# Fitting a minibinder to a phage terminase small subunit

A tyrosine on a loop stands out at this site, where every other contact residue belongs to a helix. The target is a P27 family phage terminase small subunit from Latilactobacillus, possibly just one domain of it, and the binder is a 71-residue minibinder. All structures and binding effects here were computed, and however plausible, none was measured.

Target sequence: MAGRKPKLTTDKNDRKDQRDRTAELIENQSGFRQLQKSPPKYLEGKAAWMYRTIYSELERSGQLEVIKQLDLNLVSVFCINYELLRTAYDDVRENGQTKMAFKTVVNPVTGDVIAHDFTGFKQNPNVKIIDMATKNIKALSIELGFSPTSRATLMKVIKPDKEGASMEEIAKMFGGKQSEG

Starting binder: MNNEEMEKAIEELKEASDKAKTLEESMKLYSKLTKLVIKFLKEVPQEEIDQDIMEKANGLLFELKKKIFSQ

This is the structural model for those sequences.
């Protein structure tokens, strides 16, 4: 039985299912498959969550016409960097931007601990991790071609220097008396 | 750059990762690897990219992430 090619049309007067099928064929015939909706199996936890969030934003903003399955590797690396960022951010939120440093003083004869002398404050190492991951994510965003609005949406929690608001918000969470870095 | 150059670069970063002993060293390698992946995906046509190489790069990224948070 000879197969019948489906009618290719963008005419609004044709049935919707034919228009939808035509749009799908045009995209597939361009040689680029749609980006998968589900996160790849190697993304777990916060990275998988970020993948779903990116997909939703791309869908909302119409960017799924540009970001395709060939971009999956780059999106995945973005999500891995996001997980690093979010983990570091959560630590700073819980433990603050600085830590008290102590020197353990021991009895040189017995080895017994006799004091823990305060020696000052040290920066939470996660503050530097946030800075590094933010830079990586910005570079990845540029290569993925995210719109400025989408970049702002996806990076909202991590841009402390734009108006200083994020770091001020972190300080308020810890009672507002911690030093700012 | 090509698949062979990328694989060699990943192996060099893996060796450096095994020797890294400080948080700062591990962070530097993580950033280098991220930049390397961006360059690789930008310069190599998508149909020519070796997925085994990408699995190695992703694996090293996860290894370095674990190392960063253990230090």
């Amino acid at each position: 039985m000879a197969g019948r090619k489906p009618k290719l049309t963008t005419d609004k007067n044709d049935r919707k299912d034919q228009r939808d099928r035509t749009a799908e064929l045009i995209e597939n015939q361009s040689g680029f498959r749609q980006l998968q909706k589900s996160p790849p199996k190697y993304l777990e936890g916060k990275a998988a969550w970020m993948y779903r969030t990116i997909y939703s934003e791309l869908e909302r903003s119409g960017q799924l016409e540009v970001i395709k399955q060939l971009d999956l590797n780059l999106v995945s690396v973005f999500c891995i960097n996001y997980e690093l960022l979010r983990t570091a951010y959560d630590d700073v939120r819980e433990n603050g931007q600085t830590k008290m440093a102590f020197k353990t003083v021991v009895n040189p004869v017995t080895g017994d601990v006799i004091a823990h002398d305060f020696t000052g404050f040290k920066q939470n190492p996660n503050v530097k991790i946030i800075d590094m991951a933010t830079k990586n994510i910005k570079a990845l965003s540029i290569e993925l071609g995210f719109s400025p609005t989408s970049r702002a949406t996806l990076m909202k929690v991590i841009k402390p220097d734009k108006e200083g608001a994020s770091m001020e918000e972190i300080a308020k969470m810890f009672g507002g008396k911690q030093s700012e870095g | 750059m090509n698949n062979e150059e990328m694989e060699k670069a990943i192996e060099e970063l893996k060796e450096a990762s095994d020797k890294a002993k400080t948080l700062e060293e591990s962070m530097k390698l993580y950033s280098k690897l991220t930049k390397l992946v961006i360059k690789f995906l930008k310069e190599v046509p998508q149909e020519e990219i070796d997925q085994d190489i990408m699995e190695k790069a992703n694996g090293l990224l996860f290894e370095l992430k674990k190392k960063i948070f253990s230090q």

The binder faced the target with its second and third helices. A script chose the substitutions, all in the binder, and each mutant was compared with the working design, the best one up to that point.

## M27V, Y30D and F69Y

Binder M27 lay against target K128, I129 and M132, binder Y30 against target N81, L84 and M132, and binder F69 against target L84, T87, A88 and I129. With all three replaced, the mutant was far less likely to bind, by the model. No reliable complex emerged. Putting a charged aspartate beside hydrophobic side chains may have been costly, but the blame could not be divided.

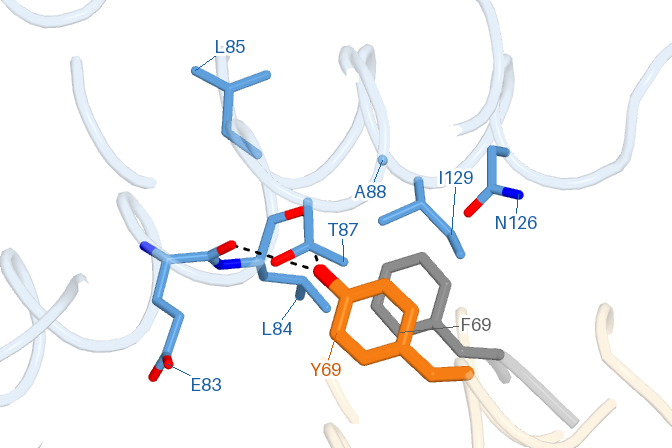
F69Y near target L84, T87, A88 and I129, with the old side chain gray, the new one orange and target residues blue. In every panel, a dashed line is a polar contact in that particular model; the discussion ignores those that don't recur across predictions.

## L23H

L23, on the binder's second helix, rested on target P125. Histidine there was predicted to be severely damaging. The model could not place this mutant with confidence, so contacts offered no explanation, though a rigid ring might fit poorly where leucine sat.

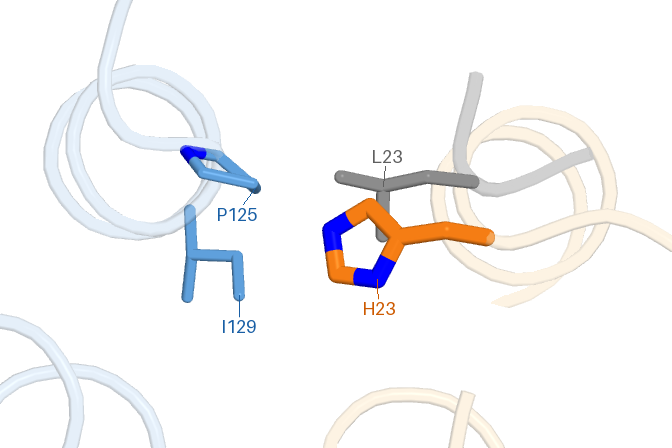
L23H beside target P125 and I129.

## I38M, K42Y and M54Y

Binder I38 touched target L140 and E143, binder K42 formed a salt bridge with E143, and binder M54 met target N73. The predicted effect was strongly negative. Again the placement was uncertain, leaving the lost charge and the added bulk as possible causes.

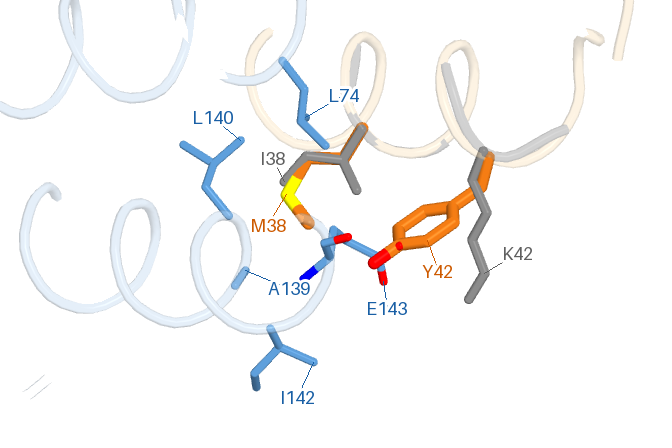
I38M and K42Y near target L140 and E143, with the mutant laid onto the earlier design's pose.

## F62L

F62, on the binder's third helix, leaned on target I80. The leucine mutant was much more likely to bind, by the model, and became the working design. L62 kept I80 and also reached the loop tyrosine, target Y42, while binder K65 settled against target E83. A smaller, branched side chain probably fitted this space better than a flat ring.

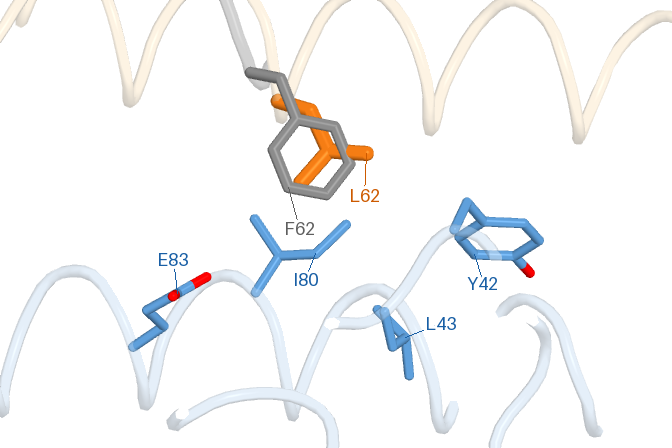
L62 replacing F62 near target Y42 and I80.

## K42Y, Q46D and N58W

Binder K42 paired with target E143, the binder's loop residue Q46 touched target L70, and binder N58 hydrogen-bonded to target Y42 and N73. Together, the substitutions were predicted to be very damaging.

Binder W58 spread across target Y42, N73, S76, V77 and I80, and D46 stayed on L70. The tyrosine at binder position 42 bonded to target R4 in place of E143, and binder L62 lost target Y42. Tryptophan may have crowded its neighbor, although no single cause was isolated.

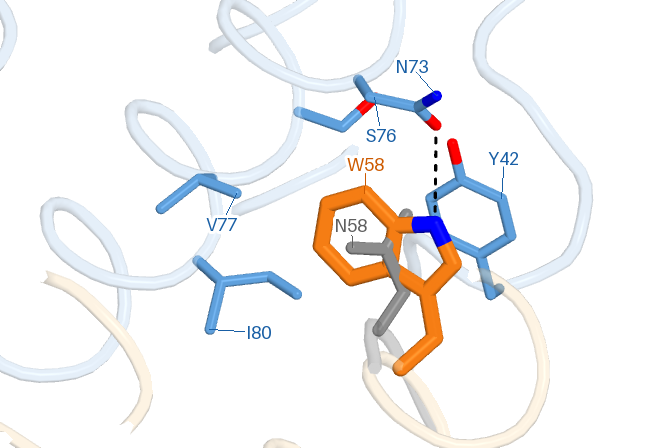
N58W among target Y42, N73, S76, V77 and I80.

## N58I

Here binder N58, with its hydrogen bonds to target Y42 and N73, was replaced alone. The predicted effect was positive, and I58 joined L62 in the working design. Isoleucine packed against the same target residues without those bonds. Elsewhere, binder Y30 gained target I80 and binder F69 lost target A88. Compact hydrophobic contact with the tyrosine ring was apparently worth more than the polar pairing.

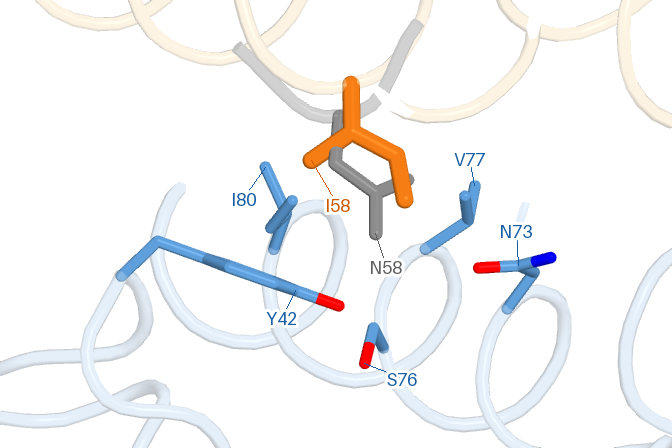
N58I beside target Y42 and N73.

## M27K

Binder M27 spanned target K128, I129 and M132. Lysine made binding less likely, by the model. K27 retained only I129, and the distant salt bridge between binder K42 and target E143 disappeared. A positive charge probably sat poorly on a greasy patch next to another lysine.

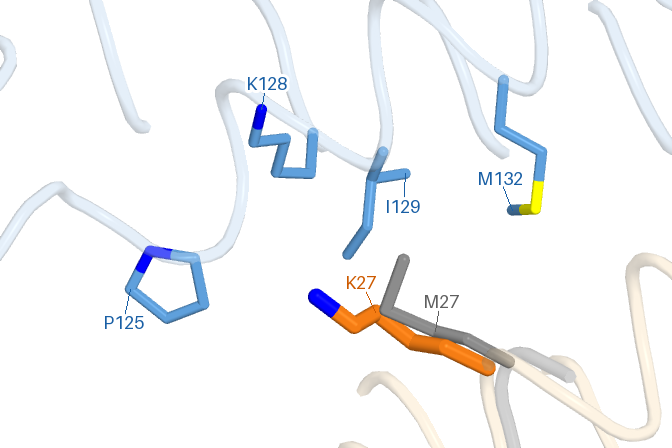
M27K facing target K128, I129 and M132.

## T34N, K42R and K65Y

Binder T34 lay on target N136, while binder K42 and K65 made salt bridges with target E143 and E83, respectively. The model predicted a large negative effect and found no dependable pose. Tyrosine could not have kept the E83 salt bridge, but that was only one candidate explanation.

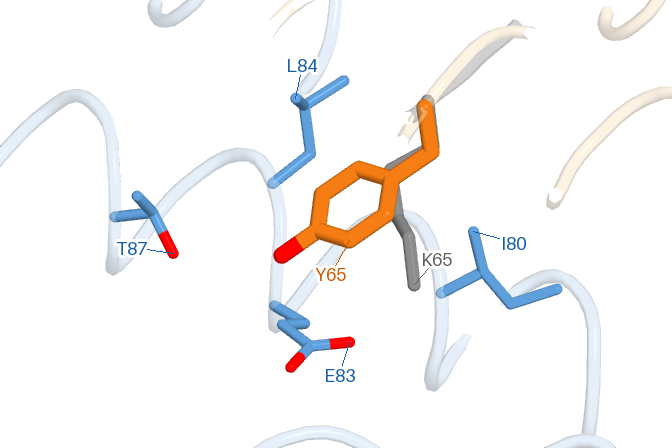
K65Y near target I80, E83 and L84.

## K35N, K42R and Q51A

Binder K35 had no lasting contact, binder K42 paired with target E143, and binder Q51 only grazed target N73. These substitutions were predicted to be tolerated, with no clear gain, and were not kept. R42 preserved the salt bridge, while N35 and A51 made no consistent contact. That pointed to T34N or K65Y as the likelier trouble in the previous mutant.

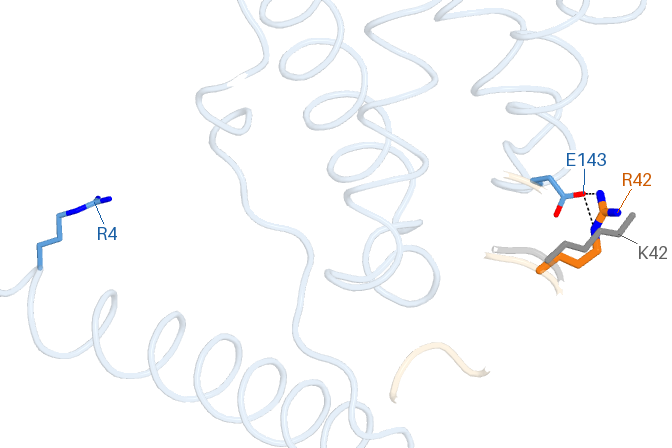
K42R with target E143 and R4.

## K65L, I68F and F69Y

On the binder's third helix, K65 paired with target E83, I68 touched target L84 and I129, and F69 covered target E83, L84 and T87. The combination was predicted to be damaging. L65 packed on target I80, E83 and L84 without a salt bridge, F68 traded I129 for target M132, and Y69 hydrogen-bonded to target N126. The new contacts may not have repaid the lost charge pair.

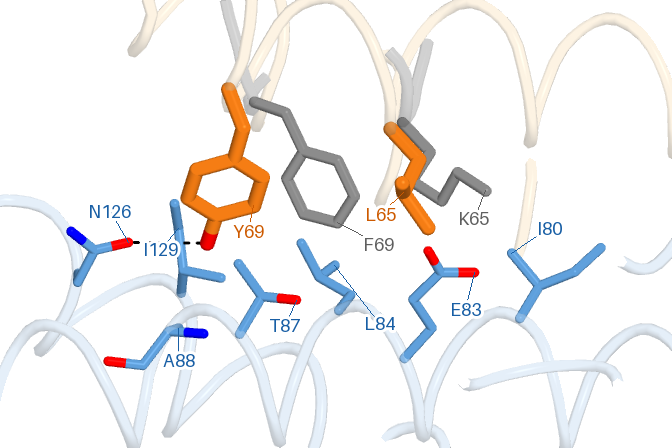
K65L and F69Y around target E83, L84, T87 and N126.

## Y30R

Binder Y30 now touched target I80, N81, L84 and M132, with a hydrogen bond to N81. Arginine left the design far less likely to bind, by the model. R30 held on to L84 alone. Losing the N81 bond while bringing a charge into mostly nonpolar surroundings could account for the drop.

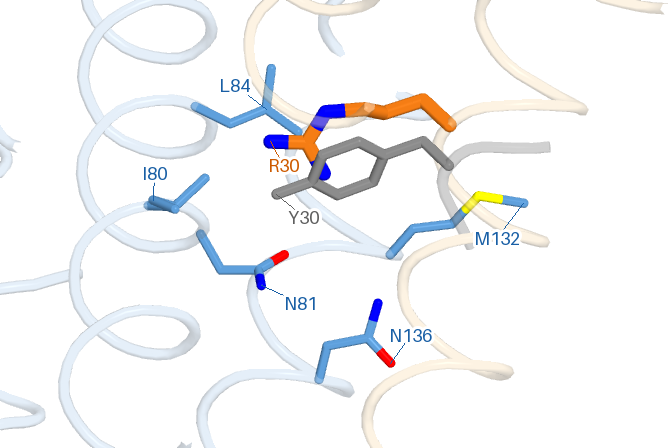
Y30R among target I80, N81, L84 and M132.

## F69Y

Binder F69, resting on target E83, L84 and T87, was this time changed by itself. The predicted effect was neutral, and phenylalanine stayed. Y69 hydrogen-bonded to T87 and the backbone of E83, but binder Y30 lost target I80 and binder K65 packed less against E83. Gains and losses perhaps canceled, suggesting that the other substitutions drove the earlier setbacks involving F69Y.

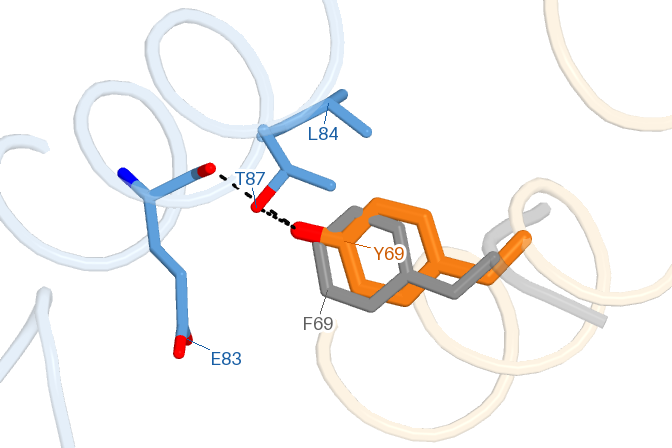
F69Y against target E83, L84 and T87.

## Y30N, K35F and I38M

Along the binder's second helix, Y30 bonded to target N81 and packed around it, K35 had no regular partner, and I38 touched target L140 and E143. This mutant was predicted to be advantageous, and all three substitutions entered the working design.

N30 gave up the ring's packing but kept the N81 bond. F35 reached target N136 and A139, and M38 added A139 to its contacts. Binder S31 and T34 gained hydrogen bonds to target N136 and N81, respectively, while binder K42 lost its salt bridge. The helix seems to have reseated itself, though no substitution could be credited individually.

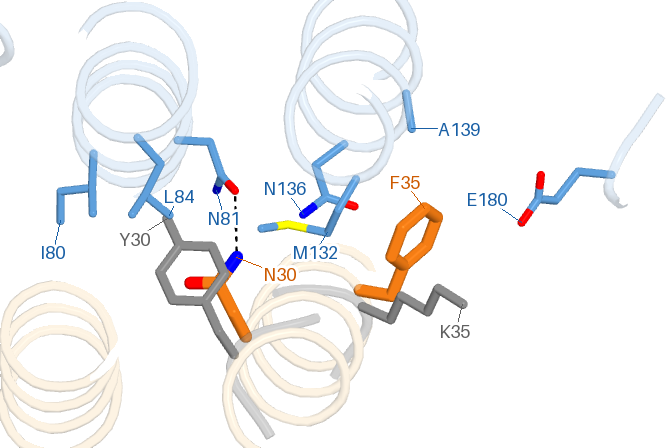
Y30N and K35F with target N81, M132, N136 and A139.

## K65R

Binder K65 lay along target I80, E83 and L84 and formed a salt bridge with E83. Arginine left the predicted likelihood of binding about level and was not adopted. R65 kept the bridge and the L84 contact, so either positive side chain appeared to serve.

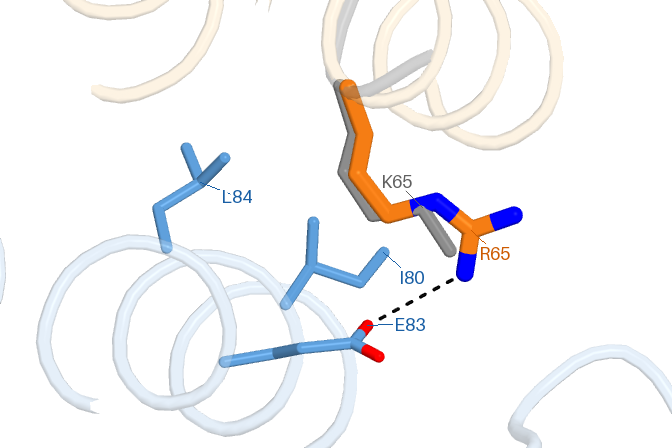
K65R beside target I80, E83 and L84.

## Q46P

Q46, in the binder's loop, touched target L70. Proline was predicted to be tolerated, and the working design stood. P46 still met L70, a contact that seemed to ask little of the side chain.

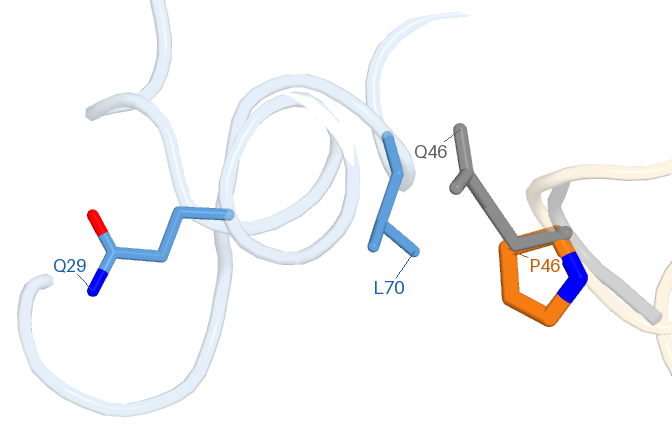
Q46P near target L70 and Q29.

## L23Q, L41N and F69L

Binder L23 now touched target I129, binder L41 target L74, and binder F69 target E83, L84 and T87. Predicted binding hardly moved, and the mutant was set aside. Q23 and N41 kept their partners, and L69 lost only E83. Since glutamine was accepted here, polarity alone probably did not explain the histidine result, although the surrounding design had changed.

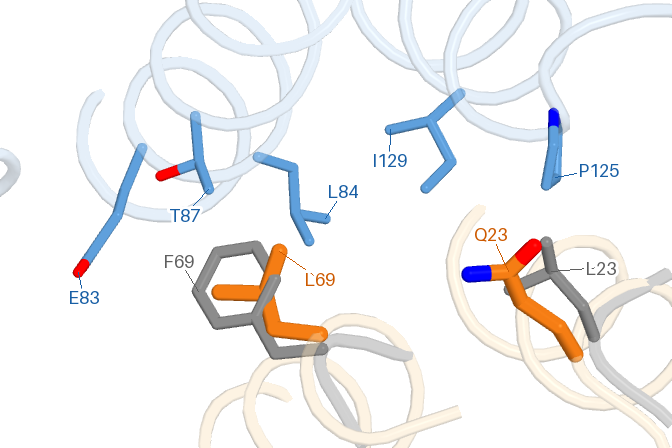
L23Q near target I129 and F69L near target L84 and T87.

## What this target wants

The best design carried Y30N, K35F, I38M, N58I and F62L. By the model, it was far more likely to bind than the starting design, and its interface was confidently placed.

Final binder: MNNEEMEKAIEELKEASDKAKTLEESMKLNSKLTFLVMKFLKEVPQEEIDQDIMEKAIGLLLELKKKIFSQ

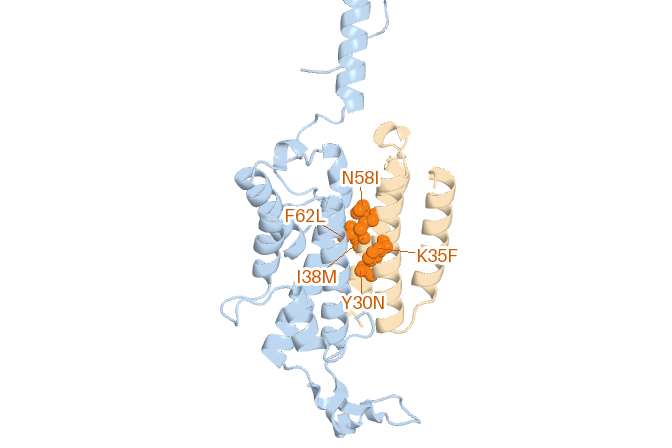
The final complex, with the target pale blue, the binder pale orange and the side chains changed from the start as orange spheres.

The predictions favor medium-sized aliphatic residues at binder positions 58 and 62, against target Y42 and, for position 62, I80. They also favor methionine at binder position 27 over target I129 and M132, and a positive side chain at position 65 opposite target E83. On the second helix, they favor N30, F35 and M38 as a set, with a neutral hydrogen-bond partner for target N81 and hydrophobic cover for target A139 and L140.

Binder positions 41, 46 and 69 looked more forgiving, and the salt bridge to target E143 appeared dispensable. The predictions argue against histidine at binder position 23, lysine at 27, charge at 30 and a return to phenylalanine at 62. Tryptophan at 58 and loss of the charge at 65 also warrant caution, though both were seen only alongside other substitutions.